# Minibinder variants against a halobacterial output domain

The target is a halobacterial output domain-containing protein from Natrialbaceae; the sequence used may be a single domain of it. Its binding site combines an exposed β-strand edge, a neighboring hydrophobic patch and an acidic rim.

Target sequence: MTESDRYDAWCLSKRIVKEVADLEGKDPAELPPLYEAIDAEALEMIFTRTEGGTMRTGKIDFLYAGHVVTIEYEDEPVIRIEQ

Starting 82-residue binder: GPYFHYNFAGNPFAPLIALLIALASGVPLSKKRVRRIKRKIKRGFKKLSKKERRKVKKQVRKLIKDHPEKDKKLALEVLKEV

Here is the predicted structure of the unmutated complex.
């Protein structure tokens, strides 16, 4: 499908929603939209590997659907969700 | 490389602040994408009171303080415009 051709930042946003939905035993469609908690494009840019060669590392914490979501990034994004 | 930590848990301005931090991130962006992100930021600021606007600007400047100067030019320019 055409949306499956985008595996970068859309994958991160979809993973966040899917992981929270799994924790709550819900369908992703039942959750609040992620953009209310954090802008998905901003999230993509903050953790995208730059072409300039400088690798950005760090973490971001935000509240989504009643859970604190932590994304830590060095080489690959690691999503952690507090219950 | 530099390590950053942005804690937005409980911050009602998180979507807007994250956009400004992202604009200050040094990721190559097309002119079209820059225009879209600027529009989102300006729209977000129009919803804020004068007091809230000052608070968000102060928070953003603090959060990007250690970003390279070349990377934060656009974000700082936008902050002057809003």
């Amino acid at each position: 499908m055409t949306e499956s051709d985008r595996y970068d930042a859309w994958c991160l946003s979809k993973r966040i929603v899917k992981e929270v939905a799994d924790l709550e035993g819900k369908d992703p469609a039942e959750l609040p939209p992620l953009y209310e908690a954090i802008d998905a494009e901003a999230l993509e840019m903050i953790f995208t590997r730059t072409e300039g060669g400088t690798m950005r590392t760090g973490k971001i914490d935000f509240l989504y659907a009643g859970h604190v979501v932590t994304i830590e990034y060095e080489d690959e994004p690691v999503i952690r969700i507090e219950q | 490389g530099p390590y950053f930590h942005y804690n937005f848990a409980g911050n009602p301005f998180a979507p807007l602040i994250a956009l400004l931090i992202a604009l200050a991130s040094g990721v190559p962006l097309s002119k079209k994408r820059v225009r879209r992100i600027k529009r989102k930021i300006k729209r977000g600021f129009k919803k804020l009171s004068k007091k809230e606007r000052r608070k968000v600007k102060k928070q953003v400047r603090k959060l990007i303080k250690d970003h390279p100067e070349k990377d934060k030019k656009l974000a700082l320019e936008v902050l002057k415009e809003v």

The binder's strand and the loop after it pair with the backbone of target T57, K59 and D61. Binder Y6, F8 and the first helix cover target I38, A42, I46, I60 and F62. From the second helix, binder R33, R36 and K40 form salt bridges with the rim, target D39, E41 and E44.

Every structure, gain, loss and neutral effect described here is a computational estimate, not a measurement. Each mutant is made from and compared with the baseline, the best design up to that point.

Mutant 1. F4Y with P15A leaves predicted binding essentially unchanged. On the strand, Y4 keeps the backbone pairing and still lies against target R56. In the first helix, P15 rests on target A37, whereas alanine only grazes that area, suggesting that the proline contact is dispensable. The start remains the baseline.

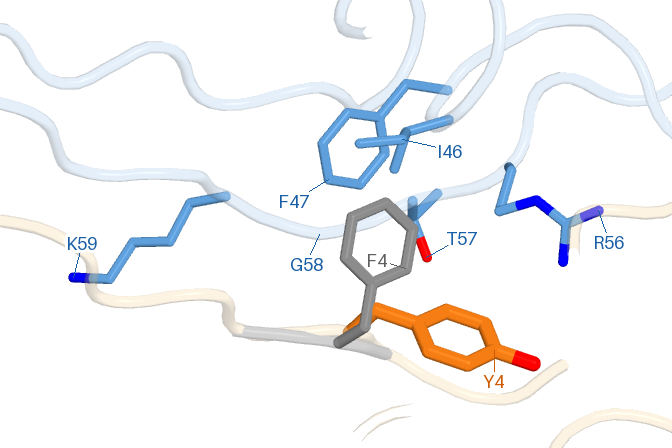
F4Y near target F47, R56 and K59, with the old side chain gray, the new one orange and target residues blue. Only one of the repeated predictions is pictured each time, with dashes for its possible hydrogen bonds; the text goes by what most predictions agree on, which may be fewer bonds.

Mutant 2. Y3D with Y6D gives a large predicted loss. In the baseline strand, Y3 lies over target T57 and G58 and hydrogen-bonds to E72, while Y6 covers target I46 and I60. The mutant cannot be placed reliably. Aspartate is plausibly too short and polar to replace these rings, though the two effects cannot be separated.

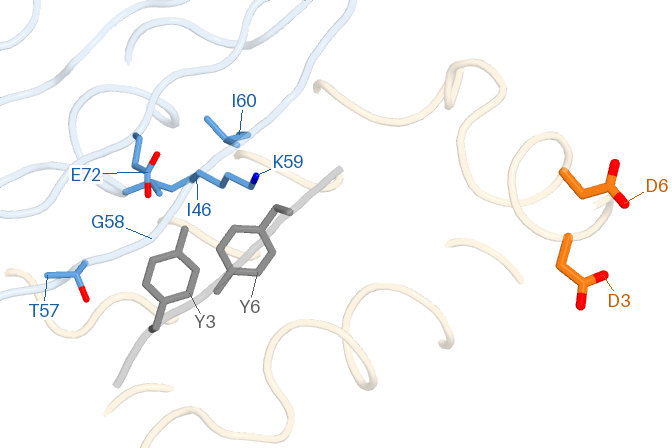
Y3D and Y6D laid onto the baseline pose, near target I46, T57, I60 and E72.

Mutant 3. Y3L with A18R is computed to be strongly unfavorable. No dependable binding pose emerges. Leucine removes the ring lying over target T57 and G58, and arginine replaces a small first-helix residue facing target I38. A long, charged side chain probably fits poorly against that hydrophobic surface.

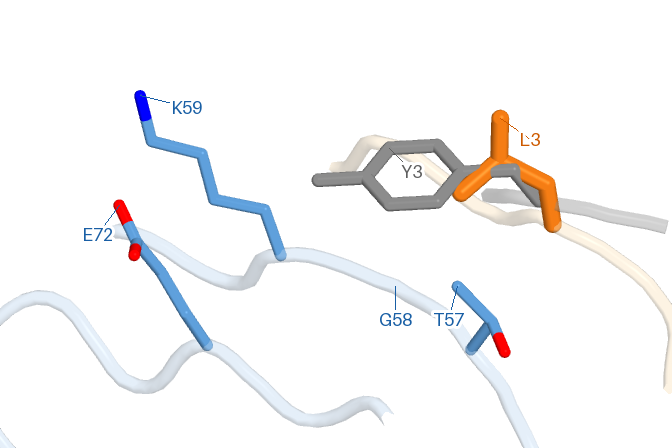
Y3L beside target T57, G58, K59 and E72.

Mutant 4. With N7R and A18E, predicted binding is greatly reduced. Baseline N7 touches target D61 and A18 meets target I38, but the mutant's placement is uncertain. Although arginine could in principle complement D61, burying a glutamate by I38 may cost far more than such a pair could return.

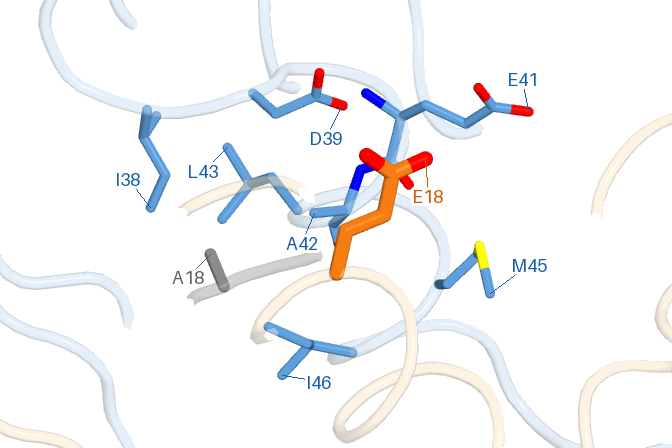
A18E laid onto the baseline pose, near target I38, D39, A42 and I46.

Mutant 5. The H5Q, K40E variant is expected to be a weaker binder. Q5 stays against target K59 but lacks the histidine's hydrogen bond to target D61. On the second helix, K40E replaces salt bridges to target D39 and E41 with a negative charge close to D39. Repulsion and lost polar bonds are both plausible causes.

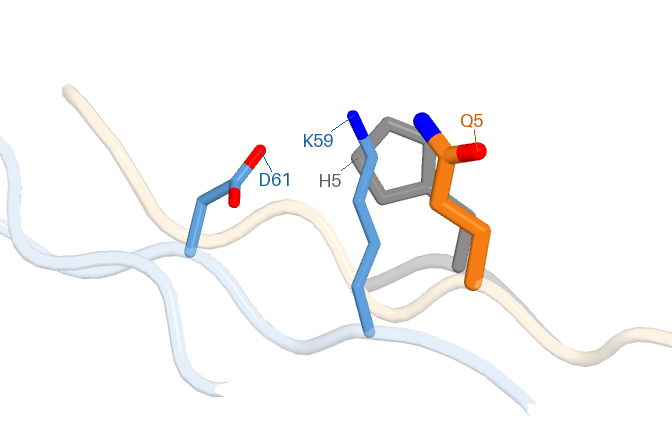
H5Q beside target K59 and D61.

Mutant 6. F4Y with D71E gives a predicted gain. Y4 adds target F47 to its existing contacts, and binder S25 now meets target I46. In the fourth helix, D71 has no steady partner, while the longer glutamate reaches target R56 to form a salt bridge. F4Y was neutral alongside P15A, but neither mutation is tested alone. Both enter the baseline.

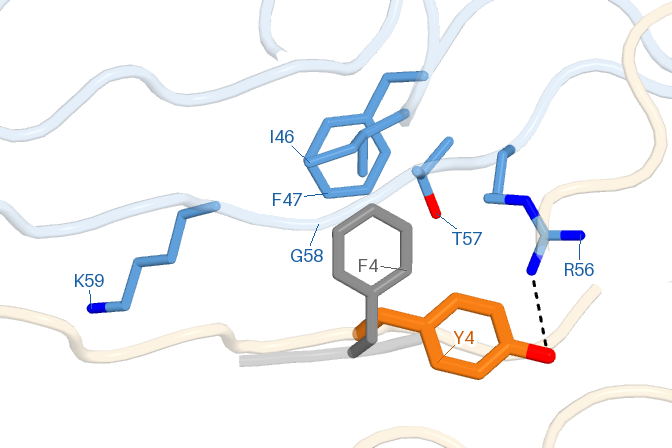
F4Y among target I46, F47, R56 and K59.

Mutant 7. Y3F with A14F is far inferior by the score. F3 still lies along the target strand but has no hydroxyl to bond with target E72. In the first helix, A14 only skims target A37, whereas F14 pushes in among A37, I38, I60 and F62. Binder Y4 and Y6 both lose target F47, so the added bulk may disturb how the strand sits.

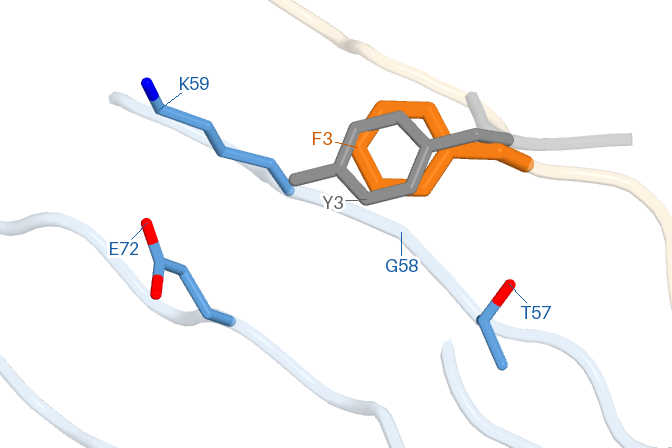
Y3F next to target T57, G58, K59 and E72.

Mutant 8. L19I with L29F is computed to be about neutral. Binder position 19 still meets target D39, and loop position 29 still rests on target M45. These hydrophobic exchanges appear tolerated, even though binder I37 loses target E41 and M45 and binder Y4 loses target F47. Neither is kept.

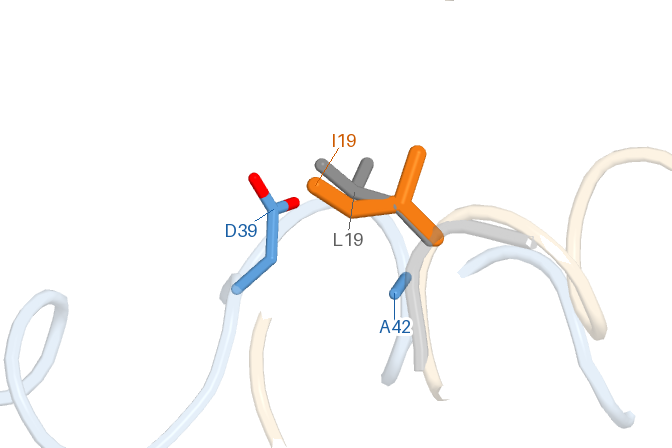
L19I beside target D39 and A42.

Mutant 9. Predicted binding is sharply reduced by P2Q with Y6E. In the baseline, the P2 backbone bonds to target T57 and Y6 covers target I46, F47 and I60; the mutant has no trustworthy pose. As in mutant 2, an acid facing this hydrophobic patch is a likely cause, although each case includes a second mutation.

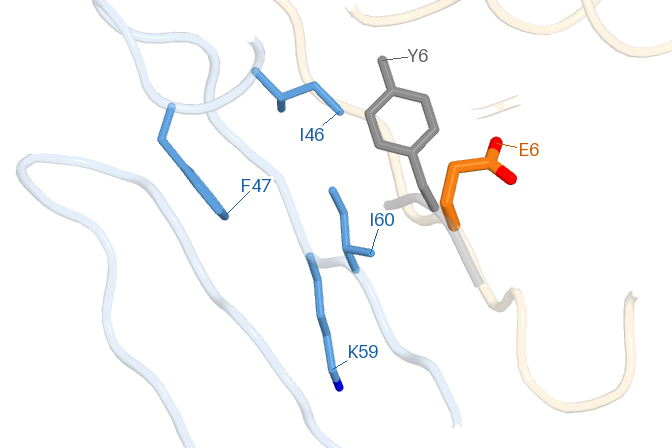
Y6E near target I46, F47, K59 and I60.

Mutant 10. F8L with G44R is computed to be favorable. Just past the strand, L8 keeps target I60 and the backbone bond to D61 but gives up I38 and F62, while binder A9 picks up target F62. In the second helix, R44 hydrogen-bonds to the backbone of target Y35, where glycine has no steady contact. That bond may outweigh the smaller hydrophobic footprint. Both mutations are carried forward.

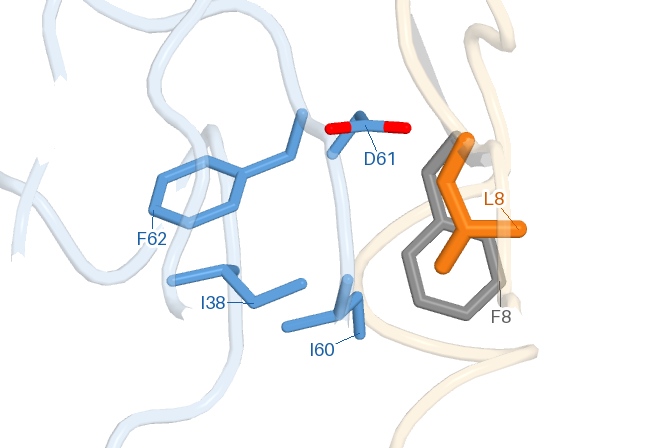
F8L among target I38, I60, D61 and F62.

Mutant 11. Y4E with A9I is level with the baseline by the score. E4 exchanges the ring's contact with target R56 for a salt bridge, which may compensate. I9 touches target D61, F62 and V68 just as alanine does. Both positions keep their backbone pairing, and the baseline stands.

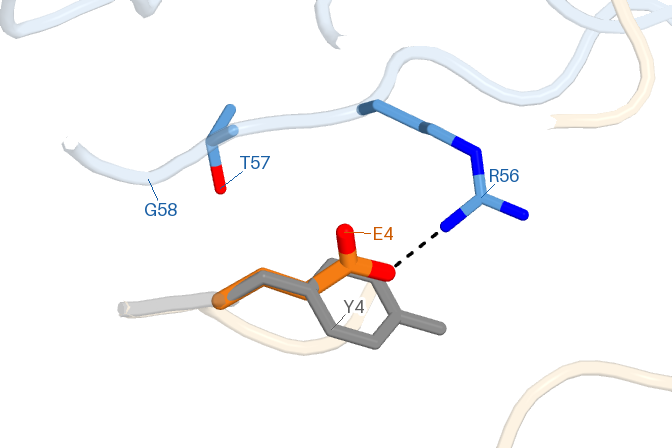
Y4E beside target R56, T57 and G58.

Mutant 12. L8M with A18V brings a predicted loss. M8 reaches target F62 as well as I60, and V18 extends beyond target I38 to A42 and I60, while binder S25 stops resting against target R56. More contact need not mean a better fit: the branched valine may crowd a space suited to alanine.

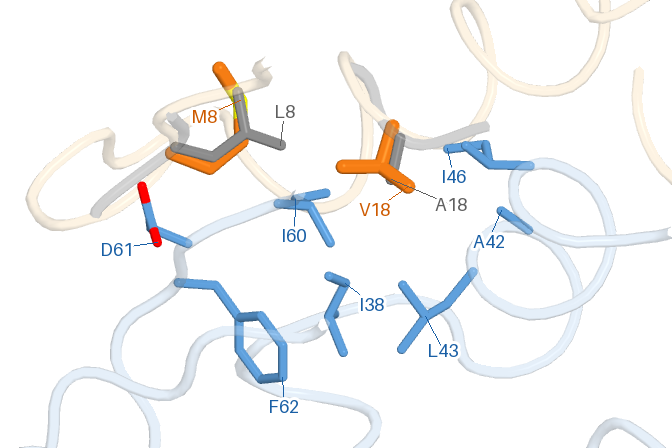
L8M and A18V among target I38, A42, I60 and F62.

Mutant 13. With K40R and E71D, predicted binding is about unchanged. R40 preserves the salt bridges to target D39 and E41, suggesting that either positive residue serves. The shorter D71 loses its bridge to target R56, so that bridge may be worth little here, or be offset by changes such as binder V27 meeting target M45. The baseline keeps K40 and E71.

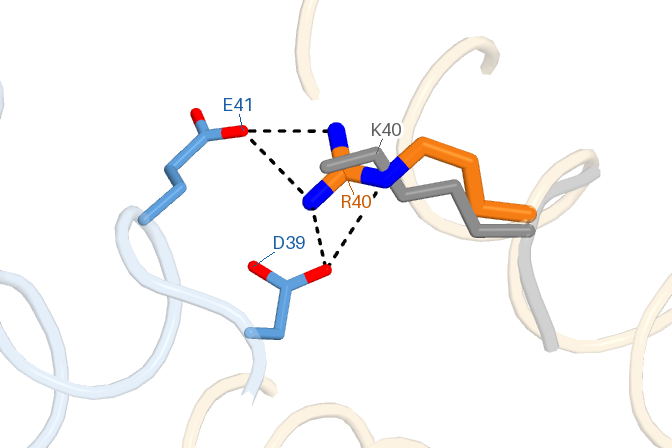
K40R facing target D39 and E41.

Mutant 14. A9K with R33K yields no clear predicted gain or loss. K9 loses target F62 but retains V68 and the backbone bond to D61. K33 reproduces the arginine's salt bridge to target E41 and its contact with M45. With these interactions preserved, the exact side chains seem to matter little. Neither is adopted.

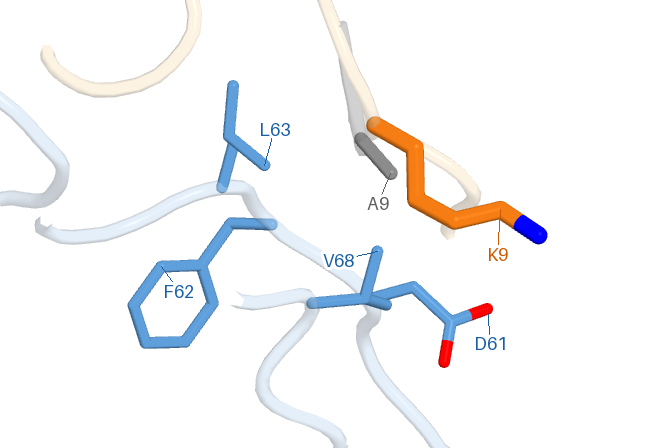
A9K near target D61, F62, L63 and V68.

Mutant 15. P2K with H5Y is expected to bind about as well as the baseline. Position 2 bonds to target T57 through its backbone, which lysine also supplies. Y5 lies against target K59 and hydrogen-bonds to D61, apparently filling the histidine's role. The baseline stays as it is.

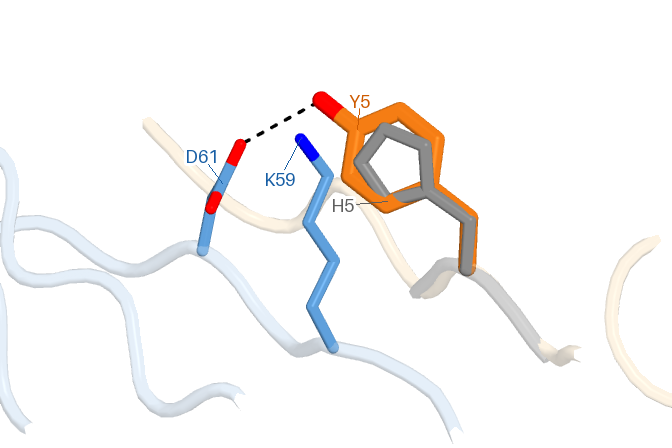
H5Y beside target K59 and D61.

Mutant 16. Predicted binding is improved by L8F with L19A. The restored F8 spans target I38, I60 and F62, where leucine reaches only I60. A19 largely withdraws from target D39 and A42, and binder P2 settles against target T54 and R56, though Y3 loses its bond to target E72. Fuller hydrophobic coverage and less bulk beside the acidic rim may both help. This mutant becomes the baseline.

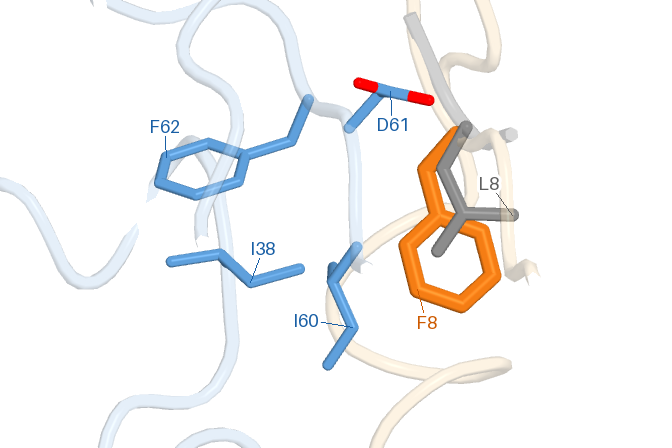
L8F among target I38, I60, D61 and F62.

Mutant 17. Y4H with V27I is computed to be unfavorable. H4 keeps target F47 and the strand pairing but no longer lies against R56. Loop residue I27 adds target M45 to its contact with T48. Binder P2 loses target T54, R56 and T57, so a loosened N-terminus may outweigh the extra loop contact.

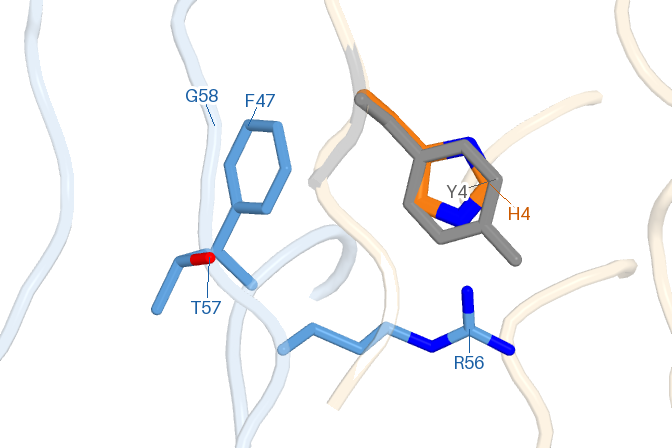
Y4H near target F47, R56, T57 and G58.

Mutant 18. Y4F with Y6F is inferior by the score. Without their hydroxyls, both rings keep the same target partners, F47 and R56 for position 4 and I46, F47 and I60 for position 6. These local contacts do not explain the result. Binder P2 again loses its hold on the target, which may contribute.

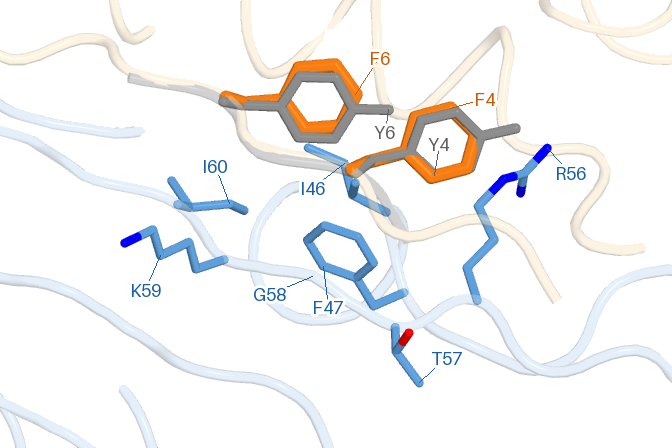
Y4F and Y6F beside target I46, F47, R56 and I60.

Mutant 19. The H5M, A14Y variant is expected to be a much weaker binder. Its position on the target is unresolved. Methionine cannot reproduce the H5 hydrogen bond to target D61, and tyrosine puts a large ring where A14 just brushes target A37 and I38. Together with mutant 7, this suggests little room at position 14.

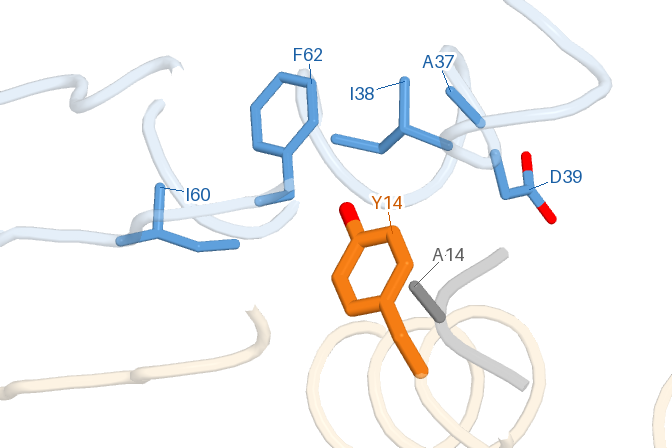
A14Y near target A37, I38, I60 and F62.

The best design overall is mutant 16, which is far superior to the start by the score and has a confidently modelled interface. It differs from the start by F4Y, L19A, G44R and D71E.

Final sequence: GPYYHYNFAGNPFAPLIAALIALASGVPLSKKRVRRIKRKIKRRFKKLSKKERRKVKKQVRKLIKDHPEKEKKLALEVLKEV

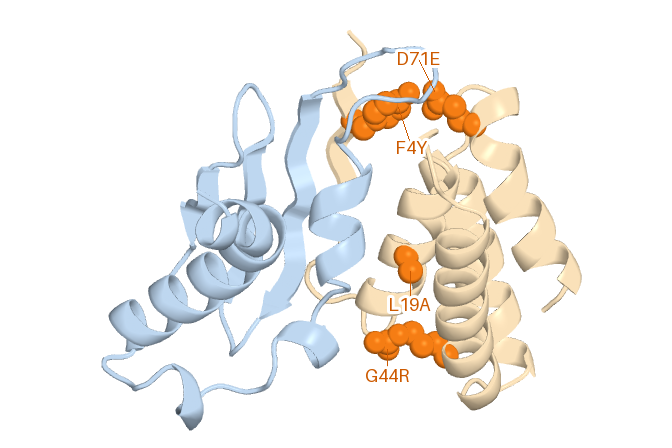
The whole final complex, with the target pale blue, the binder pale orange and side chains that differ from the start as orange spheres.

The predictions favor a binder that pairs a strand with target T57, K59 and D61 and covers the adjacent patch with aromatic rings: Y4 against target F47 and R56, Y6 over target I46, F47 and I60, and F8 over target I38, I60 and F62. In the combinations tried, glutamate is also tolerated at position 4 and leucine at position 8. Position 5 appears to prefer a ring that can hydrogen-bond to target D61, either histidine or tyrosine, while positions 2 and 9 bond through the backbone and accept varied side chains.

On the binder's first helix, the favored design has alanine at 14, 18 and 19. It sets hydrophobic residues at 29 and 37 against target M45, and positive residues at 33, 36 and 40 against the acidic rim. Binder R44 and E71 each accompany a predicted gain, but neither is among the final model's steady contacts, so their roles are uncertain. Bearing in mind that all mutations come in pairs, the predictions argue against acids at binder positions 6 and 40, aromatic bulk at 14, larger or charged residues at 18, and removing the Y4 and Y6 hydroxyls together.